# Minibinder variants against an Algimonas tRNA methyltransferase

The target was the tRNA (guanine-N(7)-)-methyltransferase from Algimonas, or possibly one domain of it.

Target sequence: MARDMSFDPNKDQFRTFGRAKGRTLTTSQAEIMAEHWPRLSIGPGDPLPPEPVWLEIGYGMGSHVLHLGRTYPDVSIIGAEPFLNGTAKVVRGVAEEGLTNVRLFQGDVRKMLVEMPDACLARIYILFPDPWPKSRHNKRRLIRTAFIQELARVIEPGGRLTFASDIPHYVDWALTRFRSHARATGAGFEWTGNDPVHPPDLWPGTKYEAKARREGRTPRWFEFTRQSNDVSS

Starting minibinder, 72 residues: SLDEEIRKFALIIAGQFPKNPHEAALLIMNYLDRLGLNEKVFERIIEIIAEKNPDFAAKVRKAYNRIKKAEQ

Computed backbone of the complex, before any changes:
């Protein structure tokens, strides 16, 4: 069977972030969207841009996805974000900087992932996802075993995943699930041994890590390599 | 050398995660798995951590044992 996981994009979608919608667009944002969105958008099942392809899940207000587009002009960048105001801000940034390598999906990334071919991505970023700290909310956490299996399916062997968080109990929760999946399958994500309190090379800095430090938390970045085995046959 | 890499890693754990023994244990276990290293190296890492913070080293060992038991 092509997949052994019980991943259900529709069911997990309804239990996802809880907050898929941003504020209503301003007139200026609506005009930017009308002018530029048709050429920048990408949806489930659409043809992927040229390889290598990287995905940022939850680009928020977009400082990092714009950084990727700017820093790596020979890489195709896909950003996925359900928040509408963040999307309008990124569209403005892509247009103003003349970036040609960025495509955006406004919606639940799970819907896009299910339509992606096996091993089509070289890198995924999951940066500071909503931690959902109360135990009754654990099902809303993005980093669940079924989601990890889908990430492992779409990232090529040897590809990279960057996970970042400043919330200690979410770090423990995520690392446990990454470890369990990798041990069970041989086709998951193996931590590279990076120093987690130092950001990746060329990291632009974000307001999330500044906020975390002001509140007495230390941001962590974990770099993983997708193991060599094929996902479930 | 491998011993120098092990010492550097252990010192990072001791310095950067002194209040998070469960996270430290997970990182150590992932490090050992990635490099194909065994429990003898785990004991060396714990010895180095204990030089800096013996109470933290004890907590890390306890977390390691609990995780290993749960994985069986």
């Amino acid at each position: 069977m092509a997949r052994d996981m019980s991943f259900d994009p529709n069911k997990d979608q309804f239990r996802t972030f809880g907050r898929a919608k941003g504020r209503t667009l301003t007139t200026s944002q609506a005009e930017i969207m009308a002018e530029h969105w048709p050429r920048l958008s990408i949806g489930p099942g659409d043809p992927l841009p040229p390889e290598p392809v990287w995905l940022e899940i939850g680009y928020g207000m977009g400082s990092h996805v714009l950084h990727l587009g700017r820093t790596y002009p020979d890489v195709s960048i896909i950003g996925a974000e359900p928040f509408l105001n963040g999307t309008a801000k990124v569209v403005r940034g892509v247009a103003e900087e003349g970036l040609t390598n960025v495509r955006l999906f406004q919606g639940d990334v799970r819907k896009m992932l299910v339509e992606m071919p096996d091993a089509c991505l070289a890198r995924i970023y999951i940066l500071f996802p909503d931690p959902w700290p109360k135990s009754r909310h654990n099902k809303r956490r993005l980093i669940r075993t079924a989601f990890i299996q889908e990430l492992a399916r779409v990232i090529e062997p040897g590809g990279r995943l960057t996970f970042a968080s400043d919330i200690p109990h979410y770090v423990d929760w995520a690392l446990t699930r990454f470890r369990s999946h990798a041990r069970a399958t041989g086709a998951g994500f193996e931590w590279t041994g990076n120093d987690p309190v130092h950001p990746p090379d060329l990291w632009p800095g974000t307001k999330y890590e500044a906020k975390a430090r002001r509140e007495g938390r230390t941001p962590r970045w974990f770099e993983f390599t997708r193991q060599s085995n094929d996902v479930s046959s | 050398s491998l011993d120098e890499e092990i010492r550097k890693f252990a010192l990072i754990i001791a310095g950067q995660f002194p209040k998070n023994p469960h996270e430290a244990a997970l990182l150590i276990m992932n490090y050992l798995d990635r490099l194909g290293l065994n429990e003898k190296v785990f004991e060396r890492i714990i010895e180095i951590i204990a030089e800096k913070n013996p109470d933290f080293a004890a907590k890390v060992r306890k977390a390691y044992n609990r995780i290993k038991k749960a994985e069986q």

The site combined a helical face of the target, running from P168 to R183, with neighbouring strands and a loop containing D195 and P196. Its nonpolar residues included V171, L175, W191 and F222, and its charges included D172, R179, R183 and R220. Nothing was measured in a lab: both the structures and the effects of replacements were computed predictions.

## The charged borders

Trial 1 made E71W in binder helix 4, where the glutamate had formed salt bridges with target R179 and R183. The variant was predicted to bind more weakly than the start, which remained the running best. The model could not place it reliably on the target. An indole has no negative charge to offer the arginines, so the loss of ion pairing was a plausible cause.

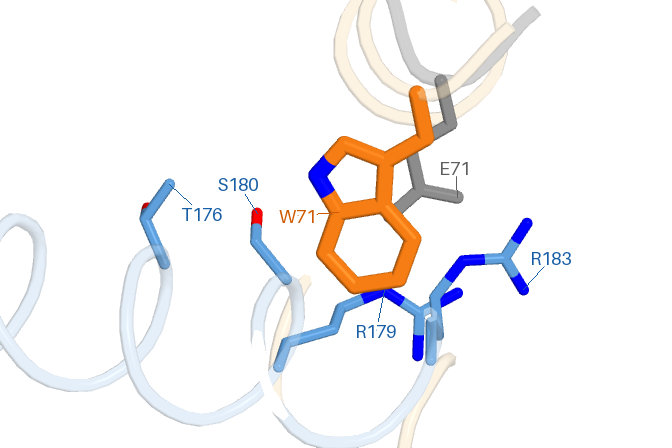
E71W laid onto the earlier design's pose near target R179 and R183, with the old side chain gray, the new one orange and target residues blue. Throughout, dashed lines are the polar contacts of just the one model drawn; the text follows the consensus of the predictions, so the two can differ.

Trial 2 combined H22R/R34Y in binder helix 2. H22 had rested against target D172, while R34 had touched target E190 and T192 and hydrogen-bonded to the T192 backbone. The pair was expected to reduce affinity and was dropped. Its position on the target was too uncertain to read new contacts, and neither replacement could be blamed individually.

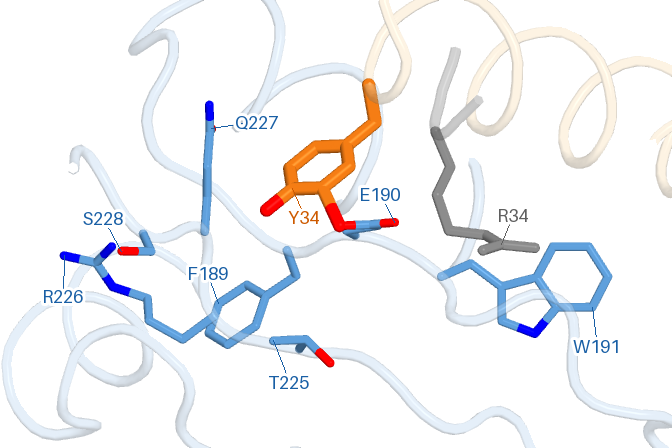
R34Y, with target residues including F189, E190 and W191.

## The loop around target P196

In trial 3, I12M replaced a helix 1 isoleucine that had leaned on target D195. This was predicted to boost binding greatly, and the variant became the running best. M12 kept the D195 contact and also reached target P196. Methionine is longer and more flexible than isoleucine, which probably let it follow the loop and cover the nonpolar proline ring.

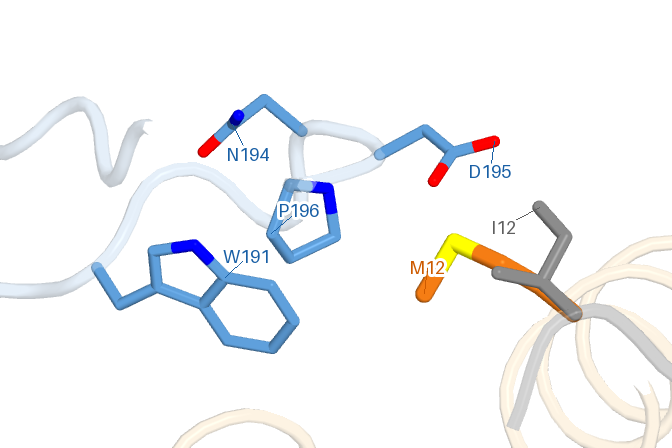
I12M beside target W191, N194, D195 and P196.

Trial 4 introduced F17Q in a binder loop, where the phenyl ring had lain against target P196 and R220. The variant was predicted to bind more tightly and was carried forward. Q17 only grazed target T218 and R220, but its neighbours shifted. Binder M12 gained target W191, Q16 moved from target V197 to P196, and N20 hydrogen-bonded to target D172, while binder E23 lost some contact with D172 and R220. Removing the bulky ring may have let this stretch settle more favorably.

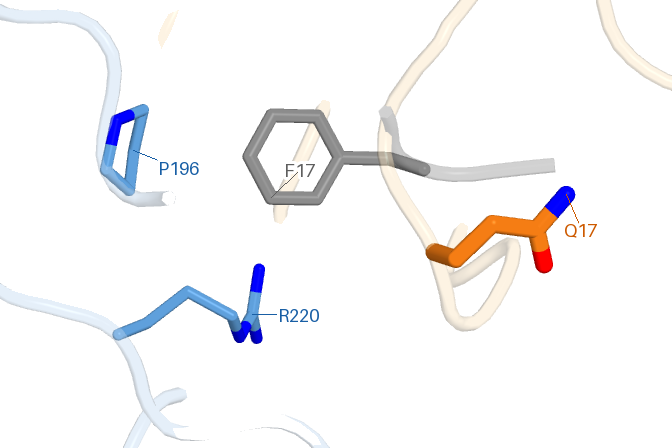
F17Q near target P196 and R220.

## The helical face and the adjoining strand

Trial 5 made M29A, shortening a helix 2 side chain that had rested on target R179. Predicted affinity was essentially unchanged, so the running best kept its methionine. The backbone of A29 hydrogen-bonded to R179. Elsewhere, new backbone hydrogen bonds to target R220 and D172 came with lost packing against P196 and L175. These changes may have cancelled out, and the long side chain appeared dispensable.

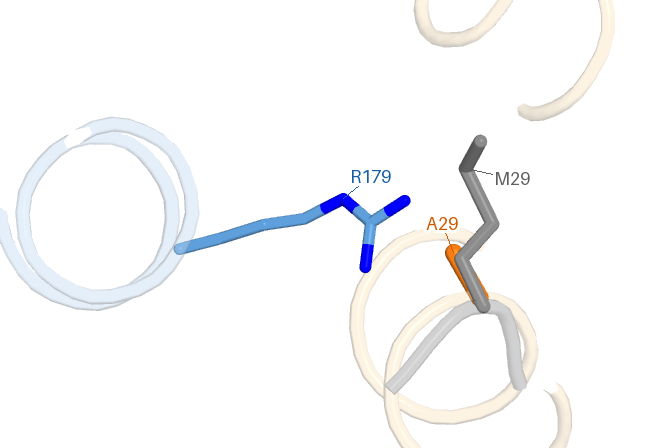
M29A next to target R179.

Trial 6 tried E23I/M29A. Binder E23 had touched target V171 and formed a salt bridge with R220, but had also sat close to the negative D172; M29 had rested on R179. Together the replacements were predicted to stabilize the complex, and both entered the running best. I23 fitted against target P168, V171 and D172, while A29 hardly reached R179. Binder H22 took over from N20 in hydrogen-bonding to D172, and binder D33 gained a salt bridge with target R183. Since M29A alone had made little difference, E23I was the likely contributor. Removing a repulsion and covering nonpolar surface apparently outweighed the lost R220 salt bridge.

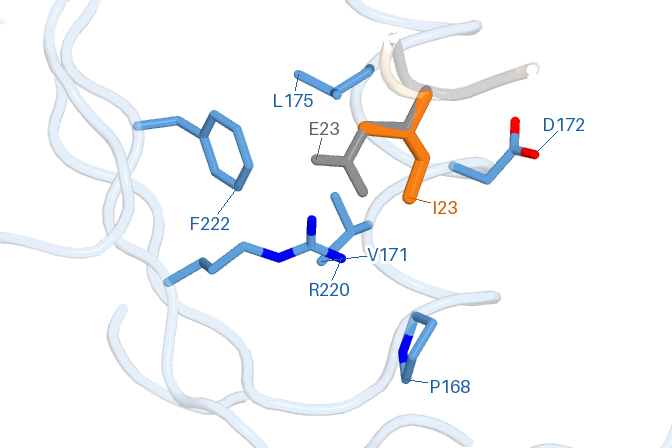
E23I among target P168, V171, D172, L175, R220 and F222.

In trial 7, D3E/N30S changed a helix 1 aspartate with no lasting target contact and a helix 2 asparagine that had hydrogen-bonded to target R179 and touched W191. By the model, the variant was about as likely to bind as the running best, and it was not kept. E3 likewise found no steady partner, and S30 retained only the W191 contact. The hydrogen bond therefore seemed to matter little, although the replacements were not tested separately.

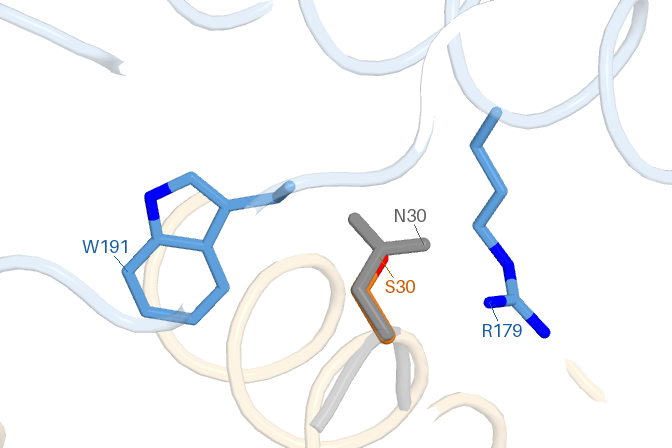
N30S with target R179 and W191.

Trial 8 made A29G, removing a methyl group at a position that had only brushed target R179. The replacement was predicted to diminish binding, and alanine stayed. G29 made a backbone hydrogen bond to R179, but binder Q16 lost its packing on target P196, as did I23 on P168. Methionine and alanine both suit helices, whereas glycine makes the backbone more flexible, so a looser helix 2 could account for the result.

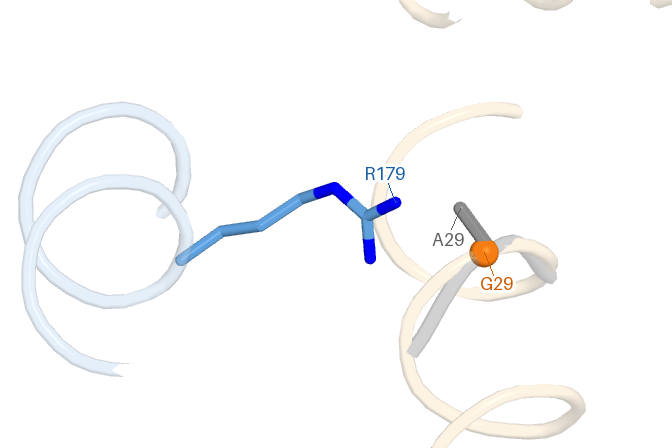
A29G beside target R179.

Trial 9 put I23F at the binder position that had fitted against target P168, V171 and D172. This variant was predicted to bind far more weakly and was set aside. F23 kept V171 but exchanged the other partners for target L175, R220 and F222, and binder H22 lost its packing against D172. The ring was probably too large for the spot that isoleucine occupied, so being hydrophobic was not enough.

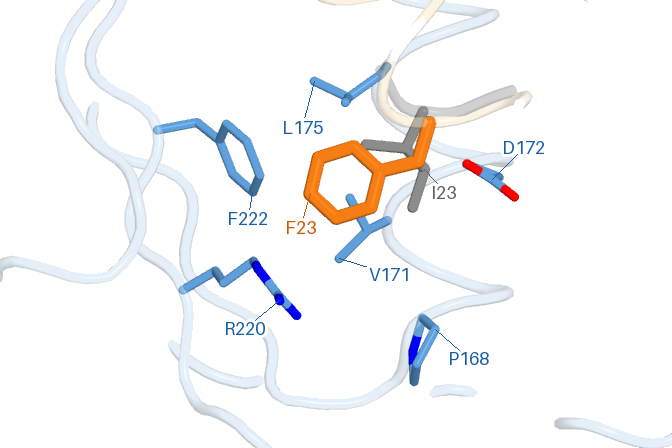
I23F with target P168, V171, D172, L175, R220 and F222.

In trial 10, R34N shortened a binder side chain that had lain along target E190 and T192. Affinity was expected to stay about level, and R34 was retained. N34 still touched E190 and hydrogen-bonded to the backbone of target W191, while binder N30 lost its W191 contact. This looked like an even exchange, suggesting that the position did not need a positive charge.

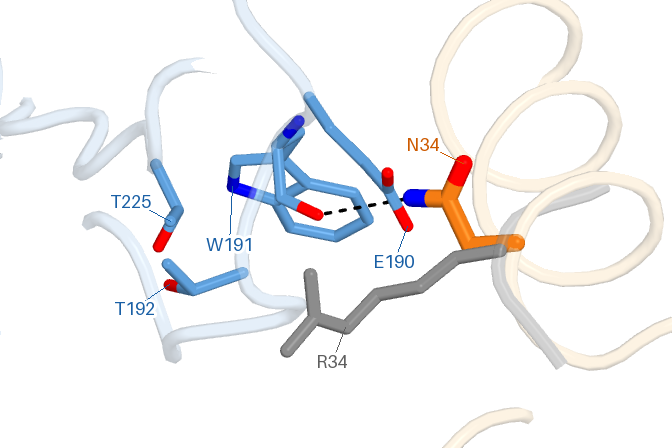
R34N near target E190, W191, T192 and T225.

## Around target L175

Trial 11 combined L26D/E71Y. Binder L26 had sat against target L175 and T176, and E71 had paired with target R179 and R183. The combination was predicted to destabilize the complex severely and was discarded. No dependable bound arrangement emerged. Placing a carboxylate against a leucine and removing one from beside the arginines could both have been costly, but their shares could not be separated.

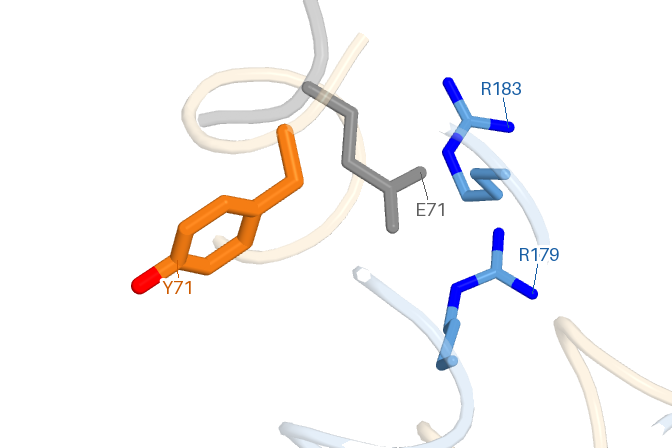
E71Y laid onto the earlier design's pose, with target R179 and R183.

Trial 12 made Q16L/I23D. Binder Q16 had hydrogen-bonded to target D195 and touched P196, while I23 had covered target P168, V171 and D172. The model rated this variant less likely to bind, leaving the running best in place. L16 kept P196 without the hydrogen bond. D23 touched target L175 and restored a salt bridge with R220, but brought negative charge back beside D172. Repulsion there would fit the earlier result with glutamate, though Q16L may also have contributed.

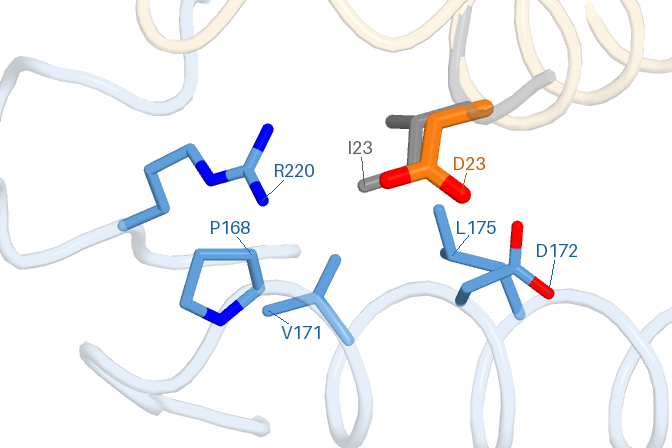
I23D among target P168, V171, D172, L175 and R220.

In trial 13, L26S alone replaced the binder leucine that had rested on target L175 and T176. It was expected to reduce affinity and was not carried forward. S26 still touched L175 and hydrogen-bonded to target D172, but binder H22 lost its hold on D172, and binder P18 picked up target T218 and R220. The new contacts apparently did not repay the loss of leucine's larger nonpolar surface.

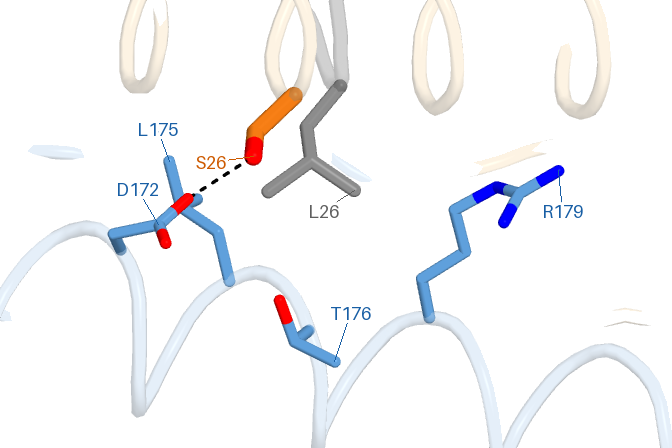
L26S facing target D172, L175, T176 and R179.

## Around target R179

Trial 14 introduced K68W in binder helix 4, where the lysine had sat near the similarly charged target R179 and R183. Binding was predicted to diminish sharply, so K68 stayed. W68 made no persistent target contact. Binder N30 traded its hydrogen bond to R179 for simple packing, and Q16 slipped off target P196. These small shifts did not explain so large a loss; the bulky ring may have disturbed the binder's own helices.

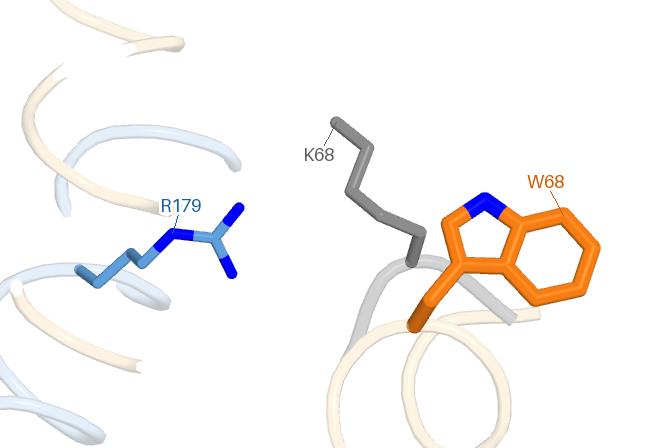
K68W with target R179.

Trial 15 made N30E, replacing the binder asparagine that had hydrogen-bonded to target R179 and touched W191. The complex was predicted to be about equally stable, and the running best was unchanged. E30 kept W191 and formed a salt bridge with R179. Binder D33 and E71 already paired with that arginine, so another acid may have gained little beyond the cost of shedding water.

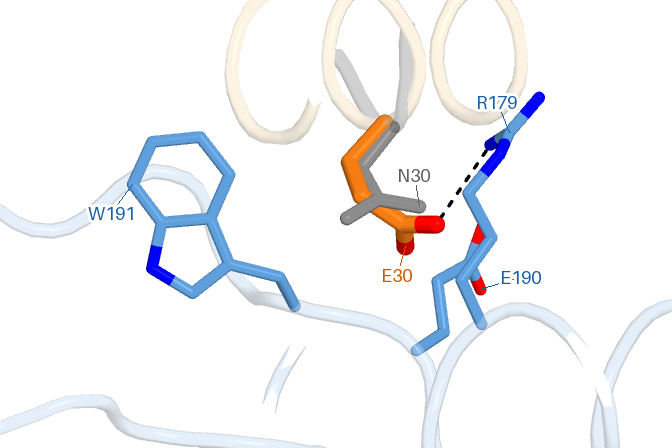
N30E near target R179, E190 and W191.

## The interface as a whole

The overall best was the trial 6 design, which carried I12M/F17Q/E23I/M29A and was predicted to bind far more tightly than the start, with a confidently modelled interface.

Its sequence: SLDEEIRKFALMIAGQQPKNPHIAALLIANYLDRLGLNEKVFERIIEIIAEKNPDFAAKVRKAYNRIKKAEQ

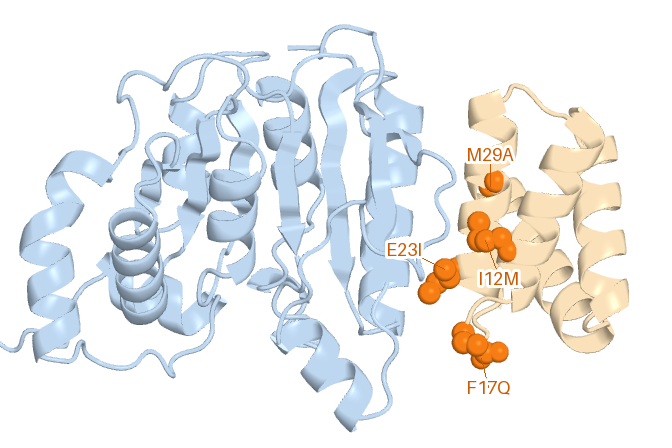
The whole final complex, with the target pale blue, the binder pale orange and the side chains that differ from the start as orange spheres.

The predictions favored a nonpolar centre with polar borders. On the binder, that meant a flexible methionine at 12 reaching target W191 and P196, a medium-sized aliphatic residue at 23 against P168 and V171, and leucine at 26 over L175. Binder F9 and L27 also lay against W191 but were never varied. At the borders, binder Q16 and H22 hydrogen-bonded to target D195 and D172, and acids at 33 and 71 met R179 and R183. Glutamine was preferred to phenylalanine at 17, alanine sufficed at 29, and positions 30 and 34 tolerated other polar residues.

The predictions argued against phenylalanine at binder position 23, serine at 26, glycine at 29 and tryptophan at 68 or 71. Acids at 23 and 26 also looked unfavorable, although that evidence came from paired replacements.